This site asks a binder to cover greasy isoleucine, valine and leucine side chains while accommodating the charged lysines and glutamate among them. The target is a PSMD12/CSN4-like N-terminal domain-containing protein from Rotaria magnacalcarata, and the binder is a helical protein of 79 residues. All structures and outcomes here are computational predictions, not experimental measurements.

Target sequence: MENNCSILIDQTLKECDELLRDGKIHEILHRLYTIEDETRIVRDVIANGKIILSIVQYCYKAQQWNLLAKHVIRYSQMSNQSQQIEMKIVQYLKSCIEEINDVKIKIKLIEILQKTSSPSNLKVESTNICFKKK

Starting binder, the first working design: MDEQAITKLKSLKGNVSKDTYKFLIKYIRAVRKGTTSDDKTTKVEKILDPFSEDLQELFIYILLKMVDSDDFEEAIEAQ

Structure prediction before any mutation:
């Protein structure tokens, strides 16, 4: 059954893209926390997972490494977290590692990645991260 | 175990001093156990600063593959 959270989420994400250009990561998080809480309470797993992934992505795009680590660790420790969203977070972080040129940031992301994943999640598609033009 | 990671581990061992290799392996162990600290991370960054970009990427690949590998210690002993 379709639910209206998808429309609200899309509108909110469009507004968050504008807030990101203004450097307002904490306002982005405030808005997304509200939606994360609502989607989790009503058990909309798909919408909740999309919001969790969006929070991680905005922290990365804003280069807020401490916030990124905080959120990634929090969501990996939630008992009702879908393993599917955990895999998407891992895949996203691995793609970020491939794109970043700064070795120091790569190391921080790898340390964060180790804290987010069950061992089985880290075995999926990990070769793709190093598959880039050299 | 990922064959590329094993090959890159051999290459790392051949391209750095014995002491540097031992510390980088120790650092990978710390990441796997979640026991890194700011001091350890800073030391790794200083070790990597003079590396060529190719050697830095080689270490990053190894680190990423080895943090969750079941066979990490076996691969190290084979080197």
């Amino acid at each position: 059954m379709e639910n209206n959270c998808s429309i609200l989420i899309d509108q909110t994400l469009k507004e968050c893209d504008e807030l990101l250009r203004d450097g307002k990561i904490h306002e982005i998080l405030h808005r997304l926390y509200t939606i994360e809480d609502e989607t989790r309470i009503v058990r909309d797993v798909i919408a909740n997972g999309k919001i969790i992934l969006s929070i991680v992505q905005y922290c990365y795009k804003a280069q807020q490494w401490n916030l990124l680590a905080k959120h990634v660790i929090r969501y990996s420790q939630m008992s009702n977290q879908s393993q599917q969203i955990e895999m998407k977070i891992v895949q996203y972080l691995k793609s970020c590692i491939e794109e970043i040129n700064d070795v120091k940031i790569k190391i921080k992301l790898i340390e964060i990645l180790q804290k987010t994943s069950s061992p089985s999640n880290l075995k999926v598609e990990s070769t793709n991260i190093c598959f880039k033009k050299k | 175990m990922d064959e590329q990671a094993i090959t890159k581990l051999k290459s790392l061992k051949g391209n750095v001093s014995k002491d540097t290799y031992k510390f980088l392996i120790k650092y990978i162990r710390a990441v796997r156990k979640g026991t890194t600290s700011d001091d350890k991370t800073t030391k790794v960054e200083k070790i990597l600063d003079p590396f060529s970009e190719d050697l830095q990427e080689l270490f990053i690949y190894i680190l990423l593959k080895m943090v969750d590998s079941d066979d990490f210690e076996e691969a190290i002993e084979a080197q």

## Design 1

Problem: What does D49E/K65P/D70G do to the binder?

Solution: It ranks far worse and is set aside. Binder D49 only grazed target K104, K65 grazed target S126 and T127, and D70 had no steady partner. The variant cannot be placed reliably. Proline may disrupt helix 4, but that mutation is not isolated.

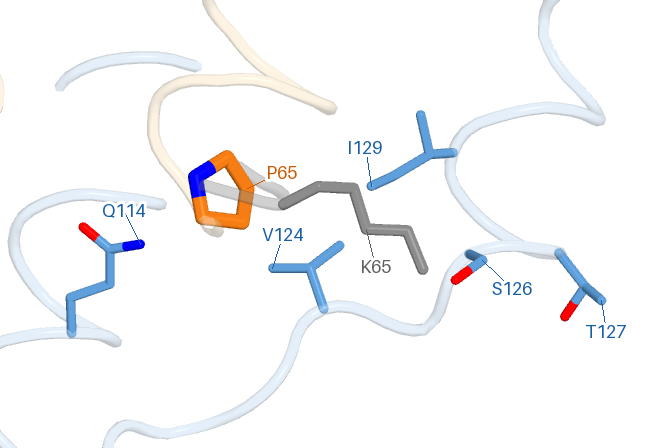
K65P near target V124, S126 and T127, with the old side chain gray, the new one orange and target residues blue. Dashes in these pictures mark polar contacts in a single prediction; some don't hold up in repeat predictions, and the text doesn't count them.

## Design 2

Problem: How does Y27R, in helix 2, fare?

Solution: The binder is far less likely to bind, by the model, so Y27 stays. That tyrosine hydrogen-bonded to target E111, and with arginine no dependable complex emerges. Although arginine complements glutamate's charge, the position probably needs the ring's shape and rigidity.

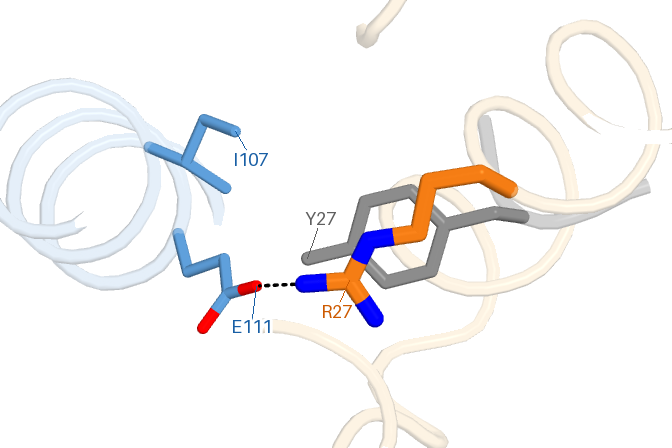
Y27R beside target I107 and E111.

## Design 3

Problem: What follows from V67I, in helix 4?

Solution: It comes out ahead in the prediction and becomes the working design. Binder V67 rested against target Q114 and L122, whereas isoleucine meets target I110 and L113. Its extra carbon plausibly reaches further into this hydrophobic patch.

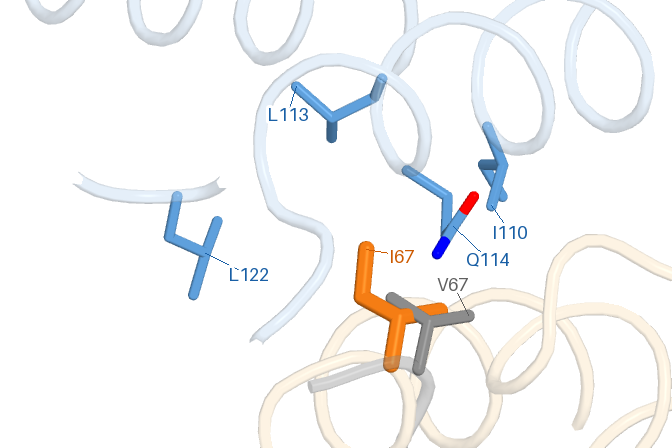
V67I among target I110, L113, Q114 and L122.

## Design 4

Problem: What is the effect of R32Q/G34A/L48Y/L63M?

Solution: The set is predicted to weaken binding sharply and is dropped. Binder R32 made a backbone hydrogen bond to target Q114, which binder G34 brushed. Binder L48 lay at the edge of target V103 and I107, and L63 against target I110. The new arrangement is uncertain, though tyrosine may be too bulky.

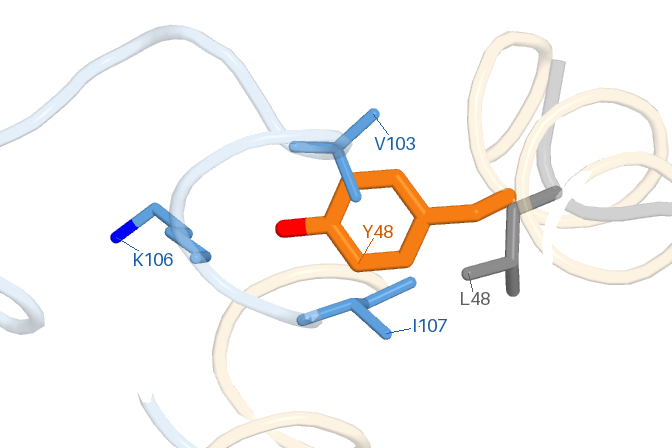
L48Y near target V103, K106 and I107.

## Design 5

Problem: How does V31A/L48F/D49L/L63F compare?

Solution: It falls far behind in the prediction and is discarded. Binder V31 leaned on target Q114, and no trustworthy placement remains. Rings at binder positions 48 and 63 could crowd target I107 and I110, while D49L removes a negative charge near target K104.

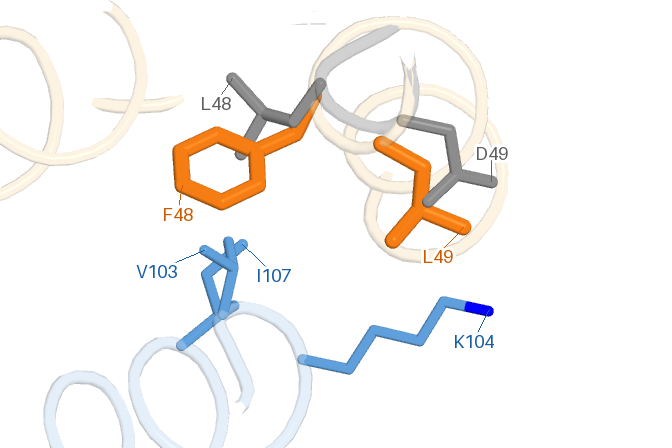
L48F/D49L near target V103, K104 and I107, with the variant laid onto the earlier pose.

## Design 6

Problem: What does R32K/D39G/T42S/I76V change?

Solution: The ranking is about the same, and the working design stands. Binder position 32 goes from a backbone hydrogen bond with target Q114 to a glancing touch, while the other mutated sites remain without steady partners. As the binder shifts, its I67 gains target Q114 and its I60 loses target I110, changes that may offset each other.

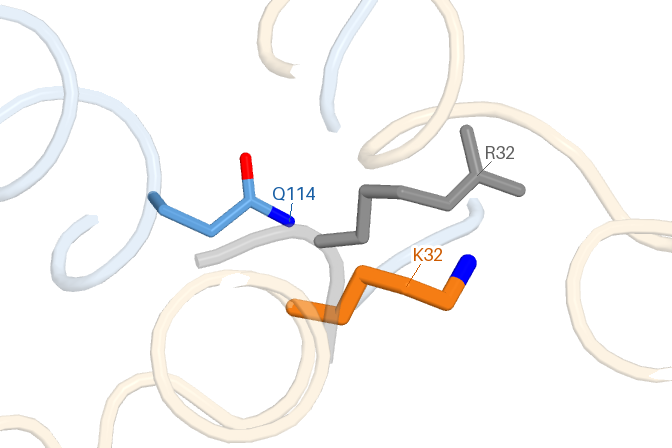
R32K beside target Q114.

## Design 7

Problem: Where does E3M/K43R/L64E/E77A land?

Solution: It ranks worse and is not kept. Binder L64 touched target I97 and I110, but glutamate retains only I110. The binder moves, and its I60 loses target K106 and I110. A charge against hydrophobic surface is the likeliest cause, since the other mutated positions have no steady contacts.

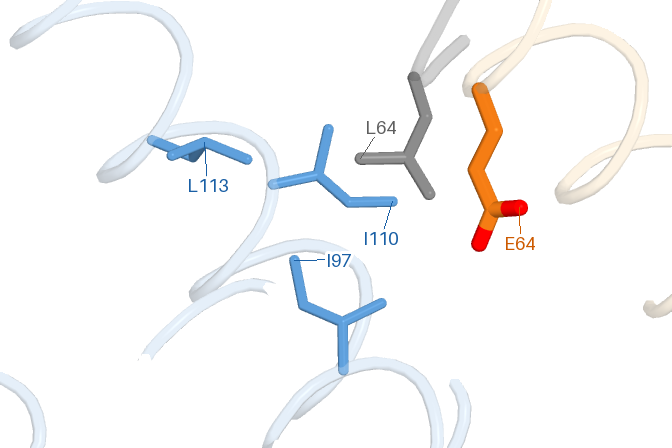
L64E near target I97, I110 and L113.

## Design 8

Problem: What comes of M1P, at the binder's N-terminus?

Solution: Predicted binding is essentially unchanged, so M1 remains. Neither residue holds a contact with the target, which probably explains why proline is tolerated here.

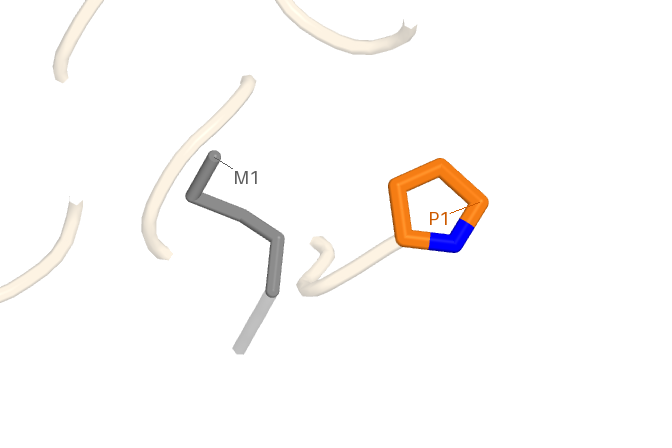
M1P with the old binder laid onto the new pose and no target residue close enough to draw.

## Design 9

Problem: How does V31Y/T41K/E45S perform?

Solution: By the model, it is much less likely to bind, and it is dropped. Binder V31 lay against target Q114, T41 hydrogen-bonded to target E111, and E45 rested on target K104. The model finds no reliable complex. Crowding by tyrosine or loss of the threonine hydroxyl could be responsible.

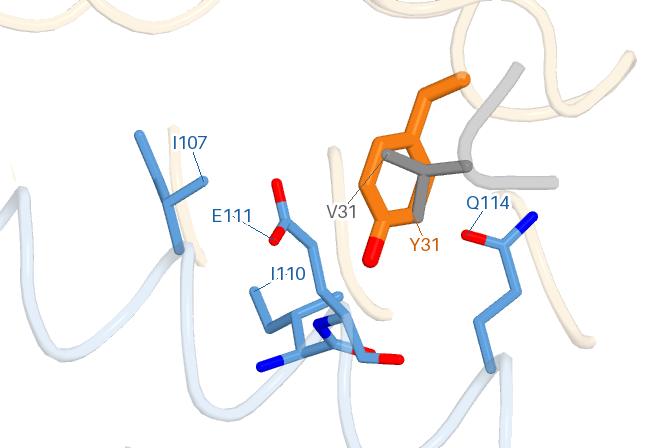
V31Y near target I107, I110, E111 and Q114.

## Design 10

Problem: What happens with Y27F/L48F/L64F/I67V?

Solution: This combination ranks far worse and is not adopted. Binder position 27 loses the hydroxyl that bonded to target E111, and position 67 gives up the isoleucine that reached target I110 and L113. Rings replace the leucines near target I107 and I97. With the new placement uncertain, these possible costs cannot be separated.

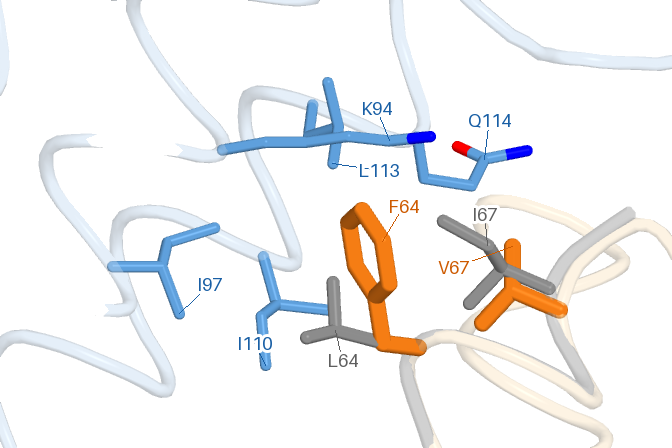
L64F/I67V near target I97, I110 and L113, with the variant laid onto the earlier pose.

## Design 11

Problem: What does V31K, in helix 2, do alone?

Solution: It is predicted to weaken binding greatly, so V31 stays. Valine sat against target Q114, and lysine leaves no convincing complex. A long, charged chain seems unsuited to this spot, even with target E111 nearby.

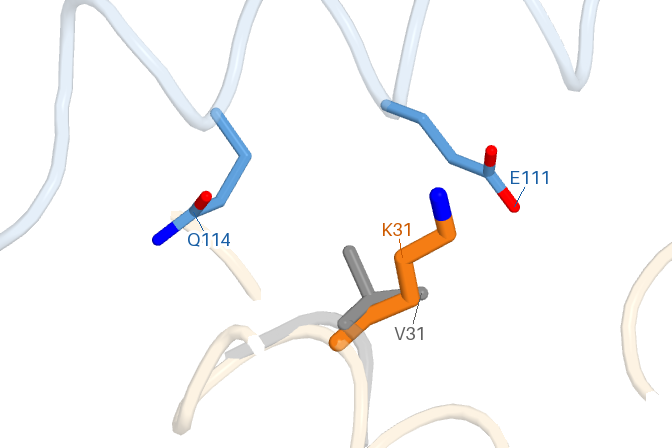
V31K beside target E111 and Q114, with the variant laid onto the earlier pose.

## Design 12

Problem: How does D49N/I60R/L63F/I67F turn out?

Solution: It comes out far behind in the prediction and is set aside. Binder I60 covered target V103, K106, I107 and I110, with binder L63 and I67 also on I110. The variant has no dependable placement. Arginine and the rings probably spoil this hydrophobic fit, and D49N also neutralizes a charge near target K104.

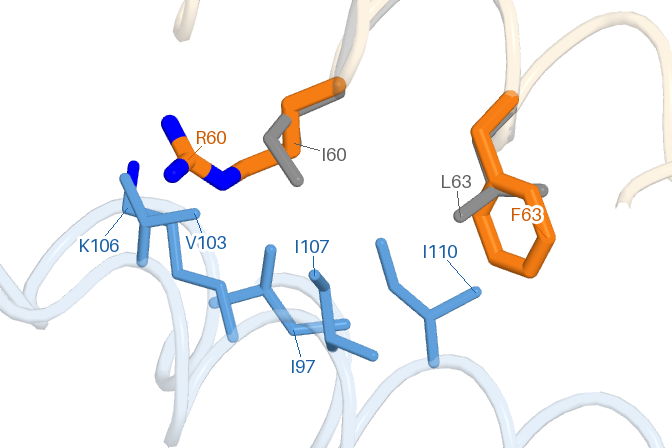
I60R/L63F near target V103, K106, I107 and I110, with the variant laid onto the earlier pose.

## Design 13

Problem: What results from E45W/P50G/L64V?

Solution: The set is predicted to strengthen binding and becomes the working design. Binder W45 rests on target K104, as glutamate did, and adds a hydrogen bond to its backbone. Binder position 64 trades target I97 and I110 for V124, while position 50 still has no steady partner.

Binder Y27 and F59 gain target I107, and binder I67 gains target Q114, though binder I60 loses target K106 and I110. Tryptophan's broad ring may suit the lysine's carbon chain, but the credit belongs to the whole set.

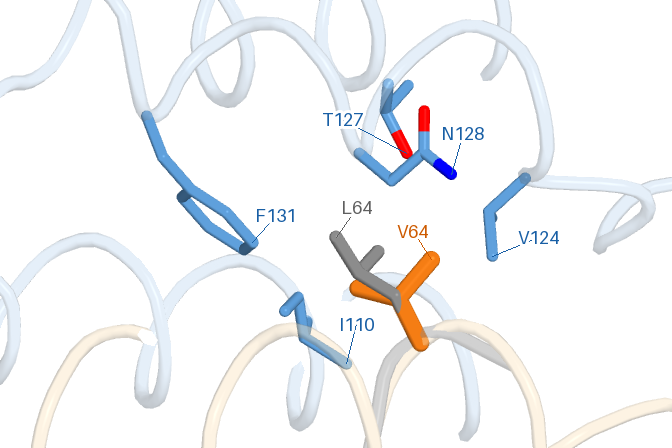
L64V near target I110, V124 and F131, with the old binder laid onto the new pose.

## Design 14

Problem: What is the outcome of I28M/R32K/F51M/Q56M?

Solution: It ranks better and is carried forward as the working design. Binder position 32, which by now only brushed target Q114, regains its backbone hydrogen bond. Binder M56 keeps the contact with target V103, perhaps as a better hydrophobic match, while M28 and M51 make no steady contact.

Binder V31 also gains target E111, and binder I60 recovers target K106. R32K brought no gain within design 6, so lysine cannot be assumed to be the cause.

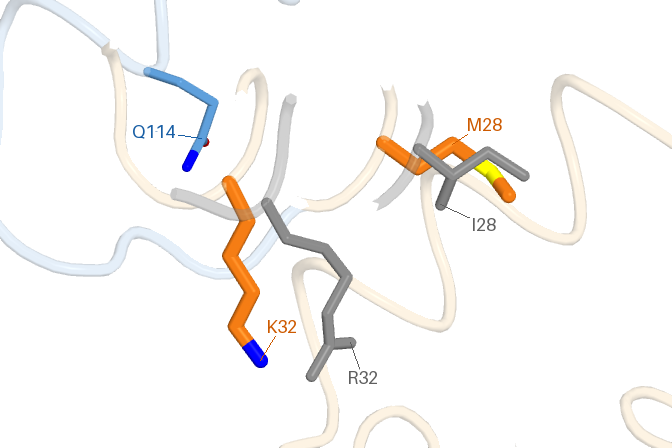
R32K/I28M with target Q114.

## Design 15

Problem: How does G34Q/L48F/L63I fare?

Solution: The model finds it far less likely to bind, and it is dropped. Binder G34 skimmed target Q114 and K115, L48 now nestled against target V103, K104 and I107, and L63 met target I110. No reliable placement survives. Every design with a ring at binder position 48 ranks far worse, which suggests limited room, although each carries other mutations.

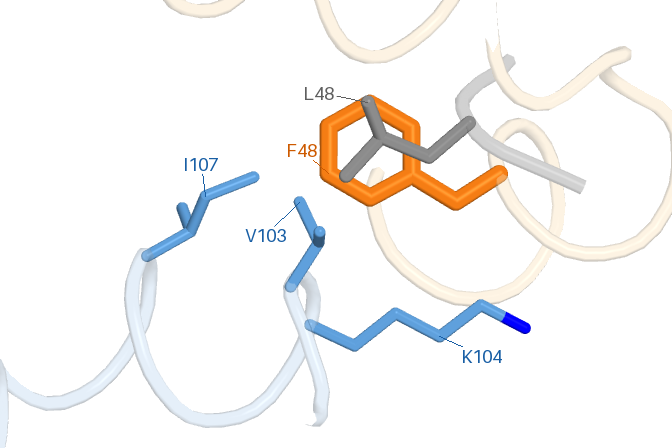
L48F near target V103, K104 and I107.

## Design 16

Problem: What does V31A/Y61H/D68S do?

Solution: It comes out behind in the prediction and is not kept. Binder V31 touched target E111 and Q114, but alanine only grazes Q114. Binder D68 lay on target N121 and L122 and hydrogen-bonded to the L122 backbone, whereas serine merely brushes target K123 and V124. Binder position 61 has no steady partner either way, so the shortened side chains probably explain the loss.

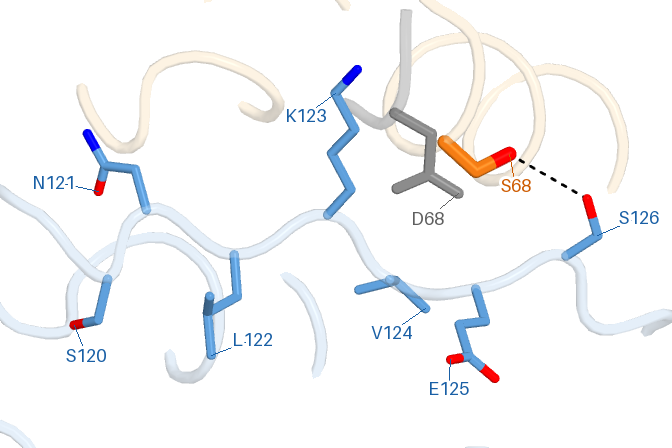
D68S beside target N121, L122, K123 and V124.

## What the predictions favor

Design 14 is the best overall and ranks far better than the start, with a confidently modelled interface. It carries I28M/R32K/E45W/P50G/F51M/Q56M/L64V/V67I.

Final binder: MDEQAITKLKSLKGNVSKDTYKFLIKYMRAVKKGTTSDDKTTKVWKILDGMSEDLMELFIYILVKMIDSDDFEEAIEAQ

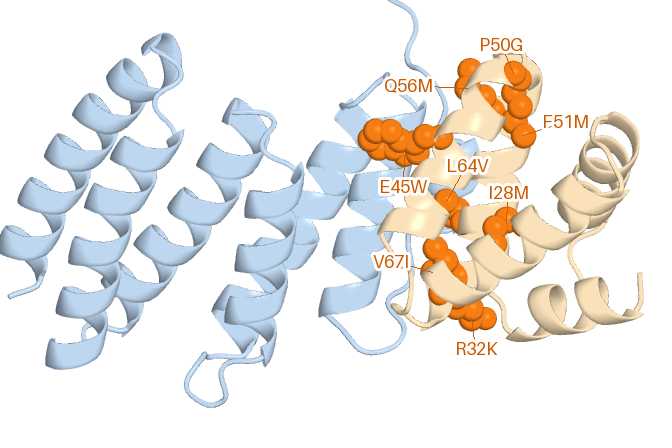
The final complex, with the target pale blue, the binder pale orange and side chains that differ from the start as orange spheres.

The predictions favor aliphatic side chains over target V103, I107 and I110, supplied by binder L48, M56, I60 and L63, with F59 alongside. Isoleucine is preferred to valine at binder position 67, and a compact V31 suits the space by target E111 and Q114.

Around that core, they favor hydroxyls at binder Y27 and T41 for target E111, W45 and acidic D49 for target K104, and D68 for the target's L122 backbone. The clearest things to avoid are arginine at binder position 27 and lysine at 31. Evidence from combined mutations also argues against charges at binder positions 60 and 64, rings at 48 and 63, and proline within helix 4.